The binder covers a largely helical patch of a bacterial Rrf2 family transcriptional regulator, where hydrophobic side chains lie among polar ones and short loops link the helices. Every structure and outcome here is a computational prediction, with no assay behind it.

Target: MPVIFSRAGEYAIRGLIEMARHPEQKNWKIQDLAERTNAPAPYLAKTFQTLVRSQMLNSIKGRGGGFSFAVPSKNISLMDIVNIIDVPRLSRSCALGCPECDNSNECPIHEKWGPIRDMIIHTLSKPLDEFTH

Starting nanobody: QVQLQESGGGLVQAGGSLRLSCAASGNPFFLPNAGWYRQAPGKEREFVAAIYYNGNTDYADSVKGRFTISRDNAKNTVYLQMNSLKPEDTAVYYCASLFSDYWGQGTQVTVSS

Modelled complex:
């Protein structure tokens, strides 16, 4: 289940995709997002605060407050979210846990893993908007 | 770990042009989201321009039409072409990785009247 994403990364991605599906609604309360995504509201809230600190989201305080994109969602990729939430080693990590997975390292499965990792990275480099269907 | 190095700053007369460069190293997946910021003496650092992973750009109102951000992915380098420079453009210009804490050391741009 959490092969590529942490639980926090999964919730962040699901929440942000839901927001991107509805560009007519700029401001989102955590309770509404949690219901739409079937995610625990307190956990989603904590995760979204991390996205606010990274300046991907704005937090609007007070009555009618919530979260909104700080940057148009068309300019945000899944990889951007993963890099904020899941201190990632995906681009540099091997499936076997080697410290660096590049052509100079002696990773036993590098020849097979490298292309797979590159395909994963390619998919994650697409905009949020491509995943709103 | 990403390291960012700016170059291309200097002294230029008003109306002139400069091209700043920001070379990224250390991170194998390059610099997908980059920005330029500037800080004049006694002022807060302010946004100048951004280029996103998809090639879209964004500019501060004060530089629209005069400055152009671009990227060469093969060289892992981001550029800021600054035209029609004004004395108020005088500042230290910083390259940054958006959505992260990676910043360059800054390059001084001085526009004389």
């Amino acid at each position: 289940m959490p092969v590529i994403f942490s639980r926090a990364g999964e919730y962040a991605i699901r929440g942000l995709i839901e927001m991107a599906r509805h560009p007519e609604q700029k401001n989102w309360k955590i309770q509404d997002l949690a219901e739409r995504t079937n995610a625990p509201a307190p956990y989603l809230a904590k995760t979204f605060q991390t996205l606010v600190r990274s300046q991907m989201l704005n937090s609007i305080k007070g009555r009618g407050g919530g979260f909104s994109f700080a940057v148009p969602s068309k300019n945000i990729s899944l990889m951007d979210i993963v890099n904020i939430i899941d201190v990632p080693r995906l681009s540099r990590s091997c499936a076997l846990g080697c410290p660096e997975c590049d052509n100079s390292n002696e990773c036993p499965i590098h020849e097979k893993w490298g292309p797979i990792r590159d395909m994963i990275i390619h998919t994650l480099s697409k905009p949020l908007d491509e995943f709103t269907h | 770990q990403v390291q960012l190095q700016e170059s291309g700053g200097g002294l230029v007369q008003a109306g002139g042009s400069l091209r700043l460069s920001c070379a990224a190293s250390g991170n194998p997946f390059f610099l997908p989201n980059a920005g330029w910021y500037r800080q004049a003496p006694g002022k807060e650092r302010e946004f100048v321009a951004a280029i996103y992973y998809n090639g879209n750009t964004d500019y501060a109102d004060s530089v629209k039409g005069r400055f152009t951000i671009s990227r060469d992915n093969a060289k892992n380098t981001v550029y800021l072409q600054m035209n029609s420079l004004k004395p108020e453009d005088t500042a230290v210009y910083y390259c940054a990785s958006l959505f992260s804490d990676y910043w360059g050391q800054g390059t001084q741009v001085t526009v004389s009247s």

Numbering runs sequentially along each chain, without an antibody scheme. Each trial changes the nanobody, starting from the parent, the best design so far.

Trial 1 makes two changes: F to Y at position 30 in CDR1 and Y to L at position 53 in CDR2. F30 has no steady contact, while Y53 lies against target N75, I76 and S77. Predicted affinity increases, and the variant becomes the parent. Y30 rests against target R92 and hydrogen bonds to it, and L53 meets target M79 and S125. Either the added hydroxyl or leucine's nonpolar fit with methionine could be responsible.

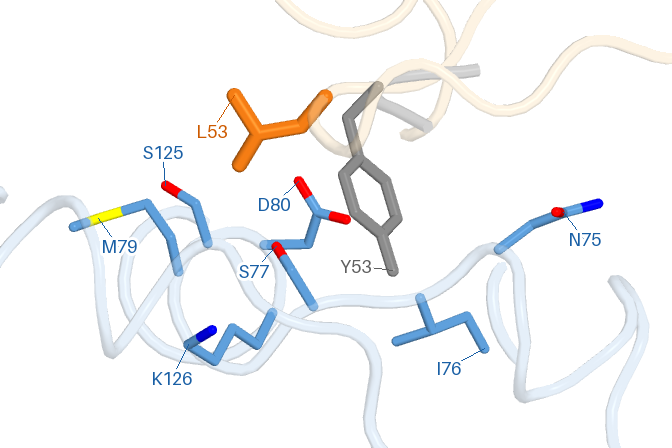
Y to L at position 53 near target N75, S77, M79 and S125, with the old side chain gray, the new one orange and target residues blue. Dashes in these pictures mark polar contacts in a single prediction; a bond that most other predictions lack is treated as absent in the text.

Trial 2 changes S to D at position 100 in CDR3, where the serine only grazes target S54. The prediction is reduced binding, so the parent stays. D100 finds no steady contact, and a charge with no partner may be costly at the edge of the interface.

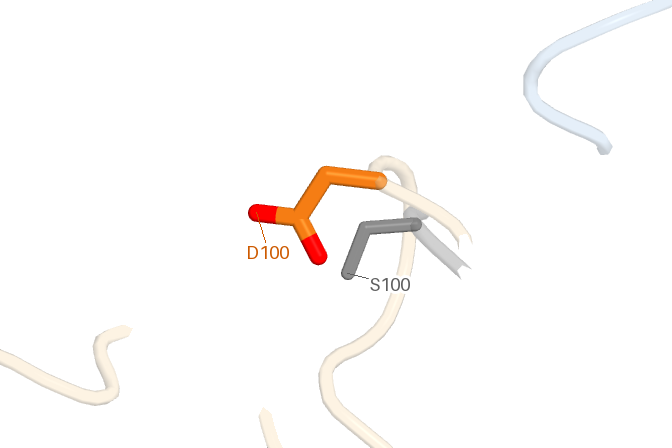
S to D at position 100, with no target residue close enough to draw.

Trial 3 combines N to S at position 33 in CDR1 with L to I at position 53. N33 hydrogen bonds to target D80, and L53 touches target M79 and S125. The expected effect on affinity is detrimental. S33 keeps the bond, but the binder moves and I53 trades target M79 for S77. That lost hydrophobic contact may matter, though neither change is tested alone here.

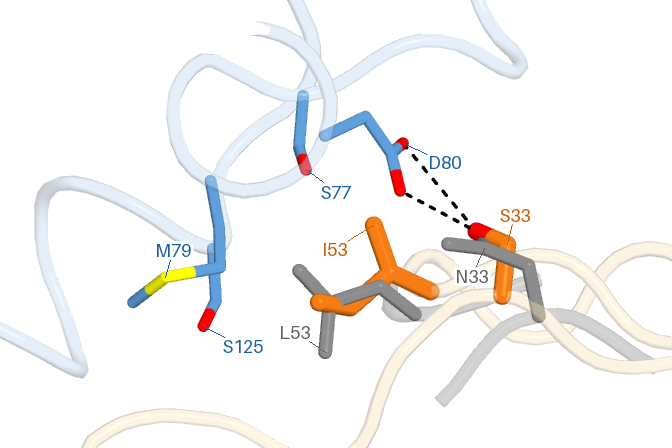
L to I at position 53 and N to S at position 33, with target S77, M79, D80 and S125.

Trial 4 pairs F to T at position 29 in CDR1 with L to N at position 53. F29 has no steady contact, whereas L53 has target M79 and S125. Predicted affinity falls below the parent's. Neither new residue holds a contact, and although the binder resettles with CDR3 bonded to the backbone of target S54, this does not compensate. A small polar amide is probably a poor partner for methionine.

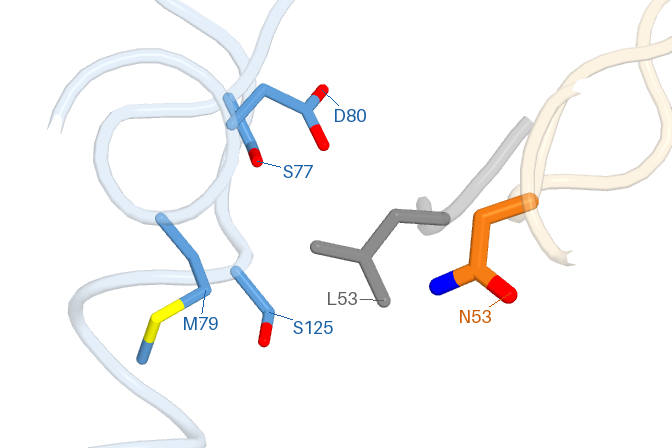
L to N at position 53, with target S77, M79, D80 and S125.

Trial 5 changes F to W at position 99 in CDR3, whose ring sits among target M56, V71, D80 and I84. The prediction is greatly reduced binding. The variant cannot be placed reliably on the target, which suggests that this mostly hydrophobic pocket has no room for the larger indole.

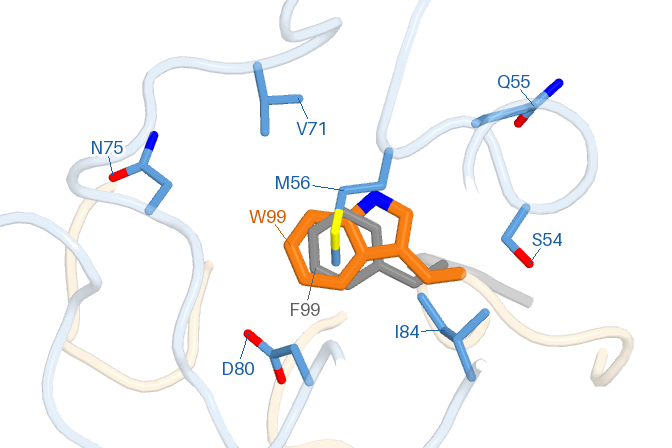
F to W at position 99, with target M56, V71, D80 and I84 among its neighbors.

Trial 6 brings P to L at position 32 in CDR1, N to S at position 33, Y to F at position 52 in CDR2 and S to G at position 100. P32 has no steady contact, N33 bonds to target D80, Y52 leans on target V71 and N75, and S100 brushes target S54. The expected effect on affinity is beneficial, and all four changes carry forward.

In the adjusted pose, L32 touches target N83, S33 keeps D80, and F52 keeps N75. The backbone of G100 hydrogen bonds to target S54 and Q55, and that of binder L31 to target N83. Glycine may let CDR3 approach more closely, and replacing proline may free CDR1, but the credit belongs to the set.

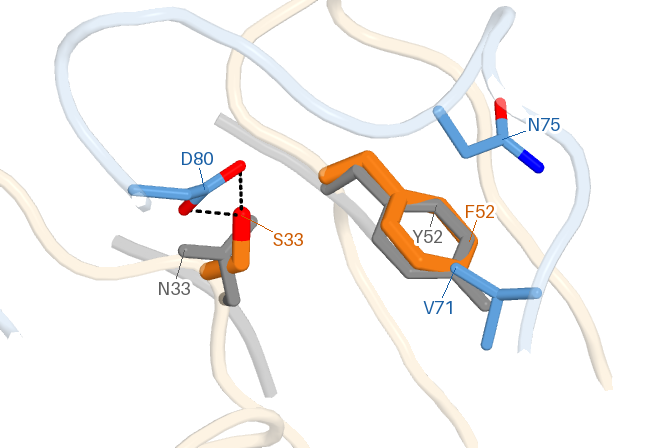
Y to F at position 52 and N to S at position 33, with target V71, N75 and D80.

Trial 7 makes Y to I at position 30, F to R at position 52, L to Y at position 53 and G to S at position 100. In this parent, Y30 covers target M79, V82, N83 and L90, F52 meets N75, L53 meets S77, M79 and S125, and G100 bonds to S54 and Q55. Predicted affinity drops far below the parent's. No trustworthy pose emerges, perhaps because all three CDRs are disturbed at once.

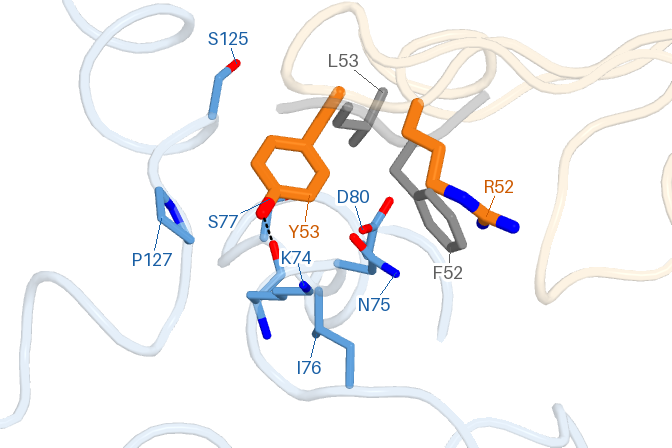
L to Y at position 53 and F to R at position 52, with target residues including N75, S77 and S125.

Trial 8 tries Y to V at position 30, L to F at position 53, N to G at position 54 in CDR2 and G to S at position 100. N54 hydrogen bonds to target N75 and the backbone of K74, and the other three have the contacts just described. The prediction is much weaker binding, and the binder's placement is uncertain. Glycine cannot supply the amide's bonds, but this variant also shares the loss of Y30 and G100 with the previous one, so the cause is unresolved.

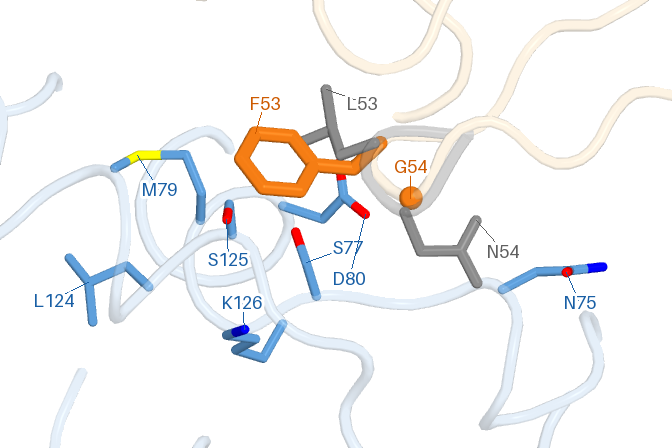
L to F at position 53 and N to G at position 54, with target residues including N75, S77, M79 and S125.

Trial 9 changes F to L at position 52, where the ring rests on target N75. The expected effect on affinity is unfavorable. L52 still reaches N75, but binder N54 loses its bond to that residue. A flat ring probably covers the asparagine better than a branched chain does.

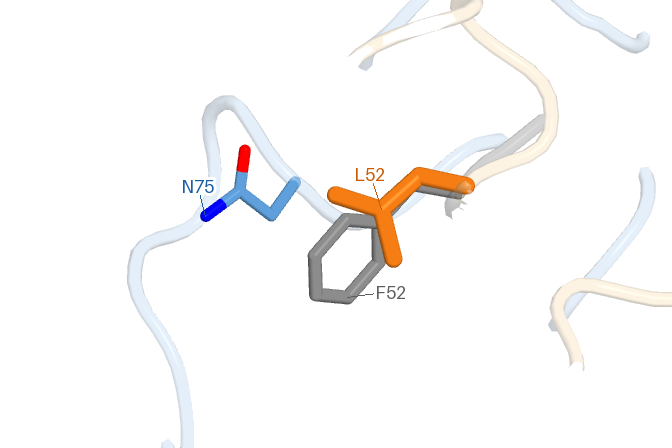
F to L at position 52, beside target N75.

Trial 10 combines F to W at position 29, Y to L at position 30, L to S at position 98 in CDR3 and G to M at position 100. F29 has no steady contact, Y30 covers the patch around target M79 and L90, and both L98, lightly, and G100, through its backbone, meet target S54 and Q55. Predicted affinity decreases sharply, with no dependable pose. Once more Y30 and G100 go together, so either could matter, as could the other changes.

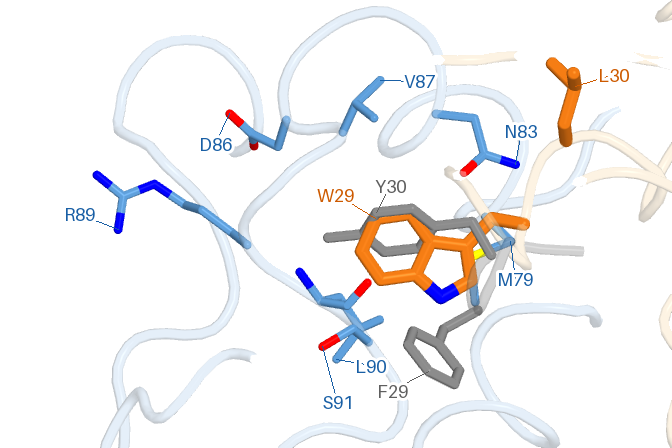
F to W at position 29 and Y to L at position 30, laid onto the parent's pose near target M79, N83 and L90.

Trial 11 changes L to T at position 32, where the leucine contacts target N83. Predicted binding is about the same, and the parent is kept. T32 only skims target D80 and N83. As the binder shifts, N27 gains target R92 and F52 gains V71, while N54 and G100 each lose a hydrogen bond, so gains and losses may cancel.

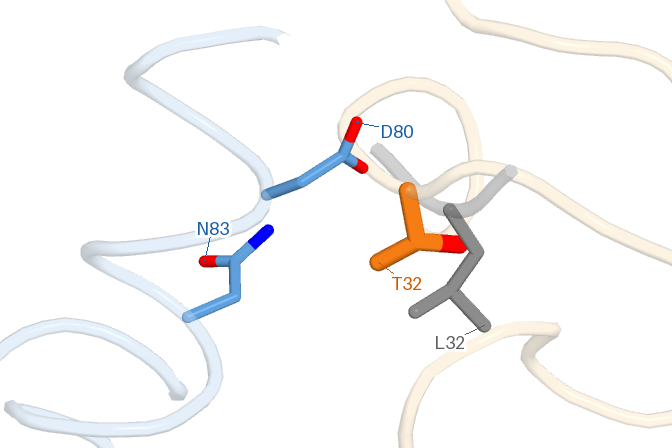
L to T at position 32, with target D80 and N83.

Trial 12 changes L to I at position 53, where the leucine touches target S77, M79 and S125. The expected effect on affinity is favorable, making this the parent. I53 keeps all three contacts and adds target D80. The binder moves, bringing F52 onto target V71 but loosening L32 and breaking the bonds from N54 to target N75 and from G100 to target S54. Better packing apparently outweighs these losses. In trial 3 the same isoleucine missed M79, so its value seems to depend on the surrounding residues.

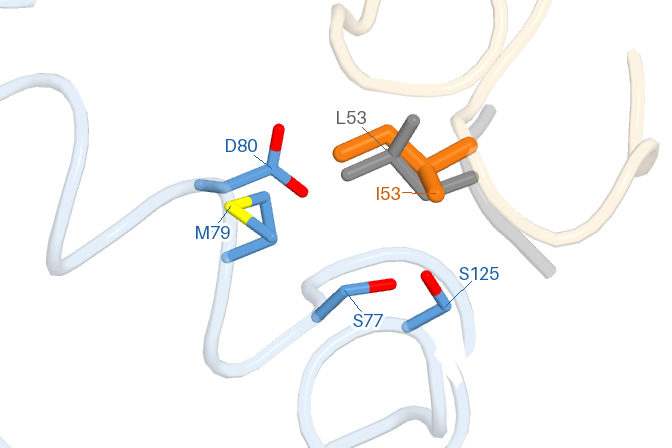
L to I at position 53, with target S77, M79, D80 and S125.

Trial 13 changes L to A at position 32, which now has only a glancing contact with target N83. Predicted affinity decreases relative to the parent. A32 grazes N83 too, so the contacts do not explain the result.

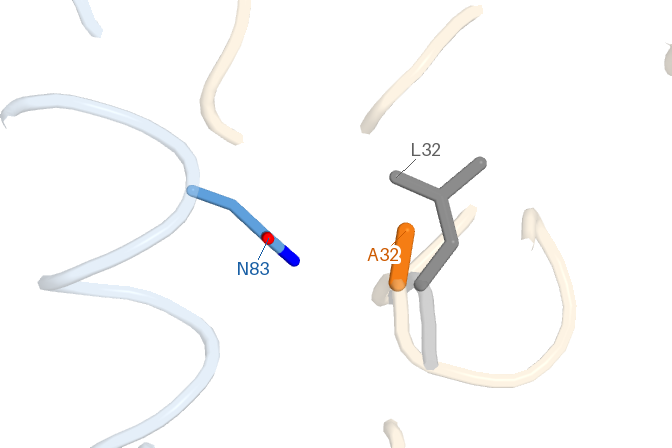
L to A at position 32, beside target N83.

Trial 14 pairs F to L at position 52 with N to T at position 54. F52 lies against target V71 and N75, and N54 bonds to the backbone of target K74. The prediction is weaker binding. With the binder repositioned, L52 loses V71, and T54 touches target N75, S77 and P127 without the K74 bond. Either loss could contribute, and the first echoes trial 9.

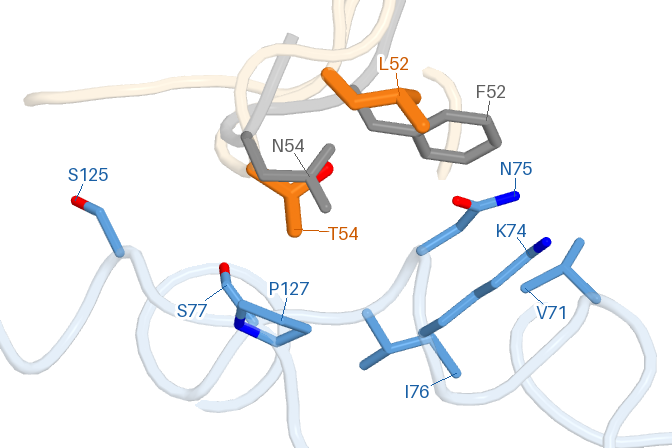
N to T at position 54 and F to L at position 52, with target residues including V71, K74, N75 and P127.

Trial 15 makes N to H at position 54 and L to Q at position 98. N54 holds the backbone of target K74, and L98 brushes target S54 and Q55. The expected effect on affinity is detrimental. H54 keeps its bond and adds target N75 and P127, Q98 touches as lightly as before, and G100 regains its bond to target S54. These contacts leave the decline unexplained.

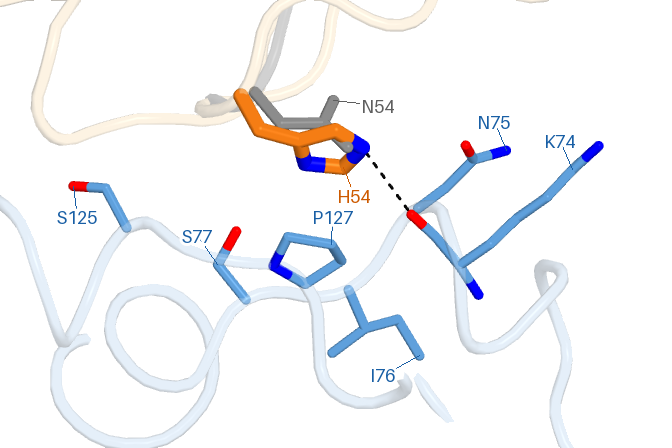
N to H at position 54, with target residues including K74, N75 and P127.

Trial 16 changes F to L at position 99, whose ring contacts target Q55, M56, V71, D80 and I84. Predicted affinity falls far below the parent's, and no reliable pose is found. Leucine likely underfills the pocket that tryptophan seemed to crowd.

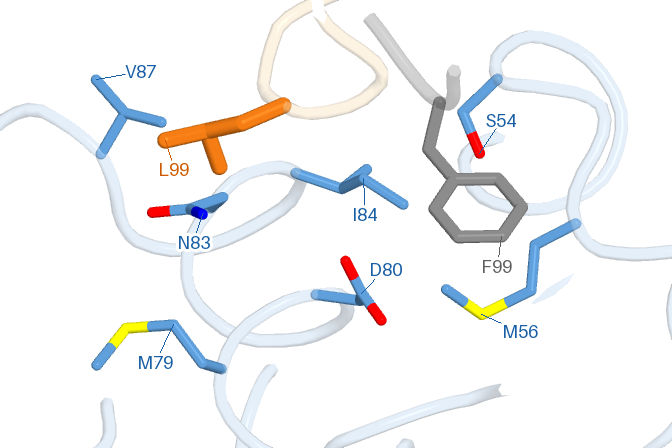
F to L at position 99, laid onto the parent's pose near target M56, D80 and I84.

The best design is that of trial 12, predicted to bind far better than the start, with moderate confidence in its interface. It carries Y30, L32, S33, F52, I53 and G100.

Final nanobody: QVQLQESGGGLVQAGGSLRLSCAASGNPFYLLSAGWYRQAPGKEREFVAAIFINGNTDYADSVKGRFTISRDNAKNTVYLQMNSLKPEDTAVYYCASLFGDYWGQGTQVTVSS

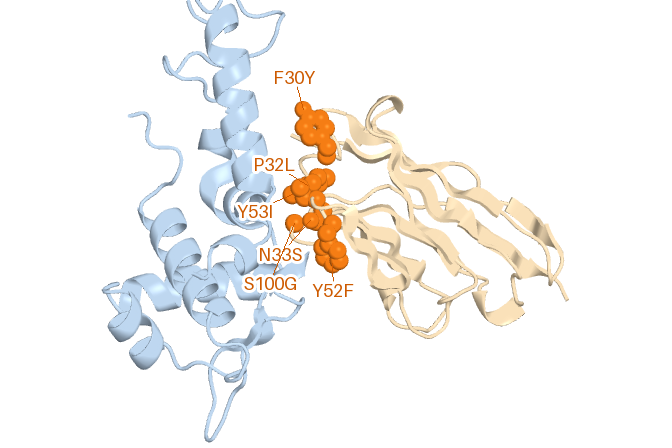
The final complex, with the target pale blue, the binder pale orange and side chains that differ from the start as orange spheres.

Against this target, the predictions favor phenylalanine at binder position 99, filling the pocket of target M56, V71 and I84. They favor an aromatic ring at position 52, over target V71 and N75, and a branched hydrophobic residue at position 53, against target M79 and S125, with isoleucine best in the final setting. Hydrogen bonds surround this core: binder S33 to target D80, N54 to the K74 backbone, N56 to N75, and the L31 backbone to N83. Y30 and G100 are worth keeping, although their individual contributions are untested and neither is a main contact in the final pose.

The predictions disfavor resizing position 99, leucine at 52, alanine at 32 and aspartate at 100. Variants that make position 53 small and polar or replace N54 also fare worse, though always alongside other changes.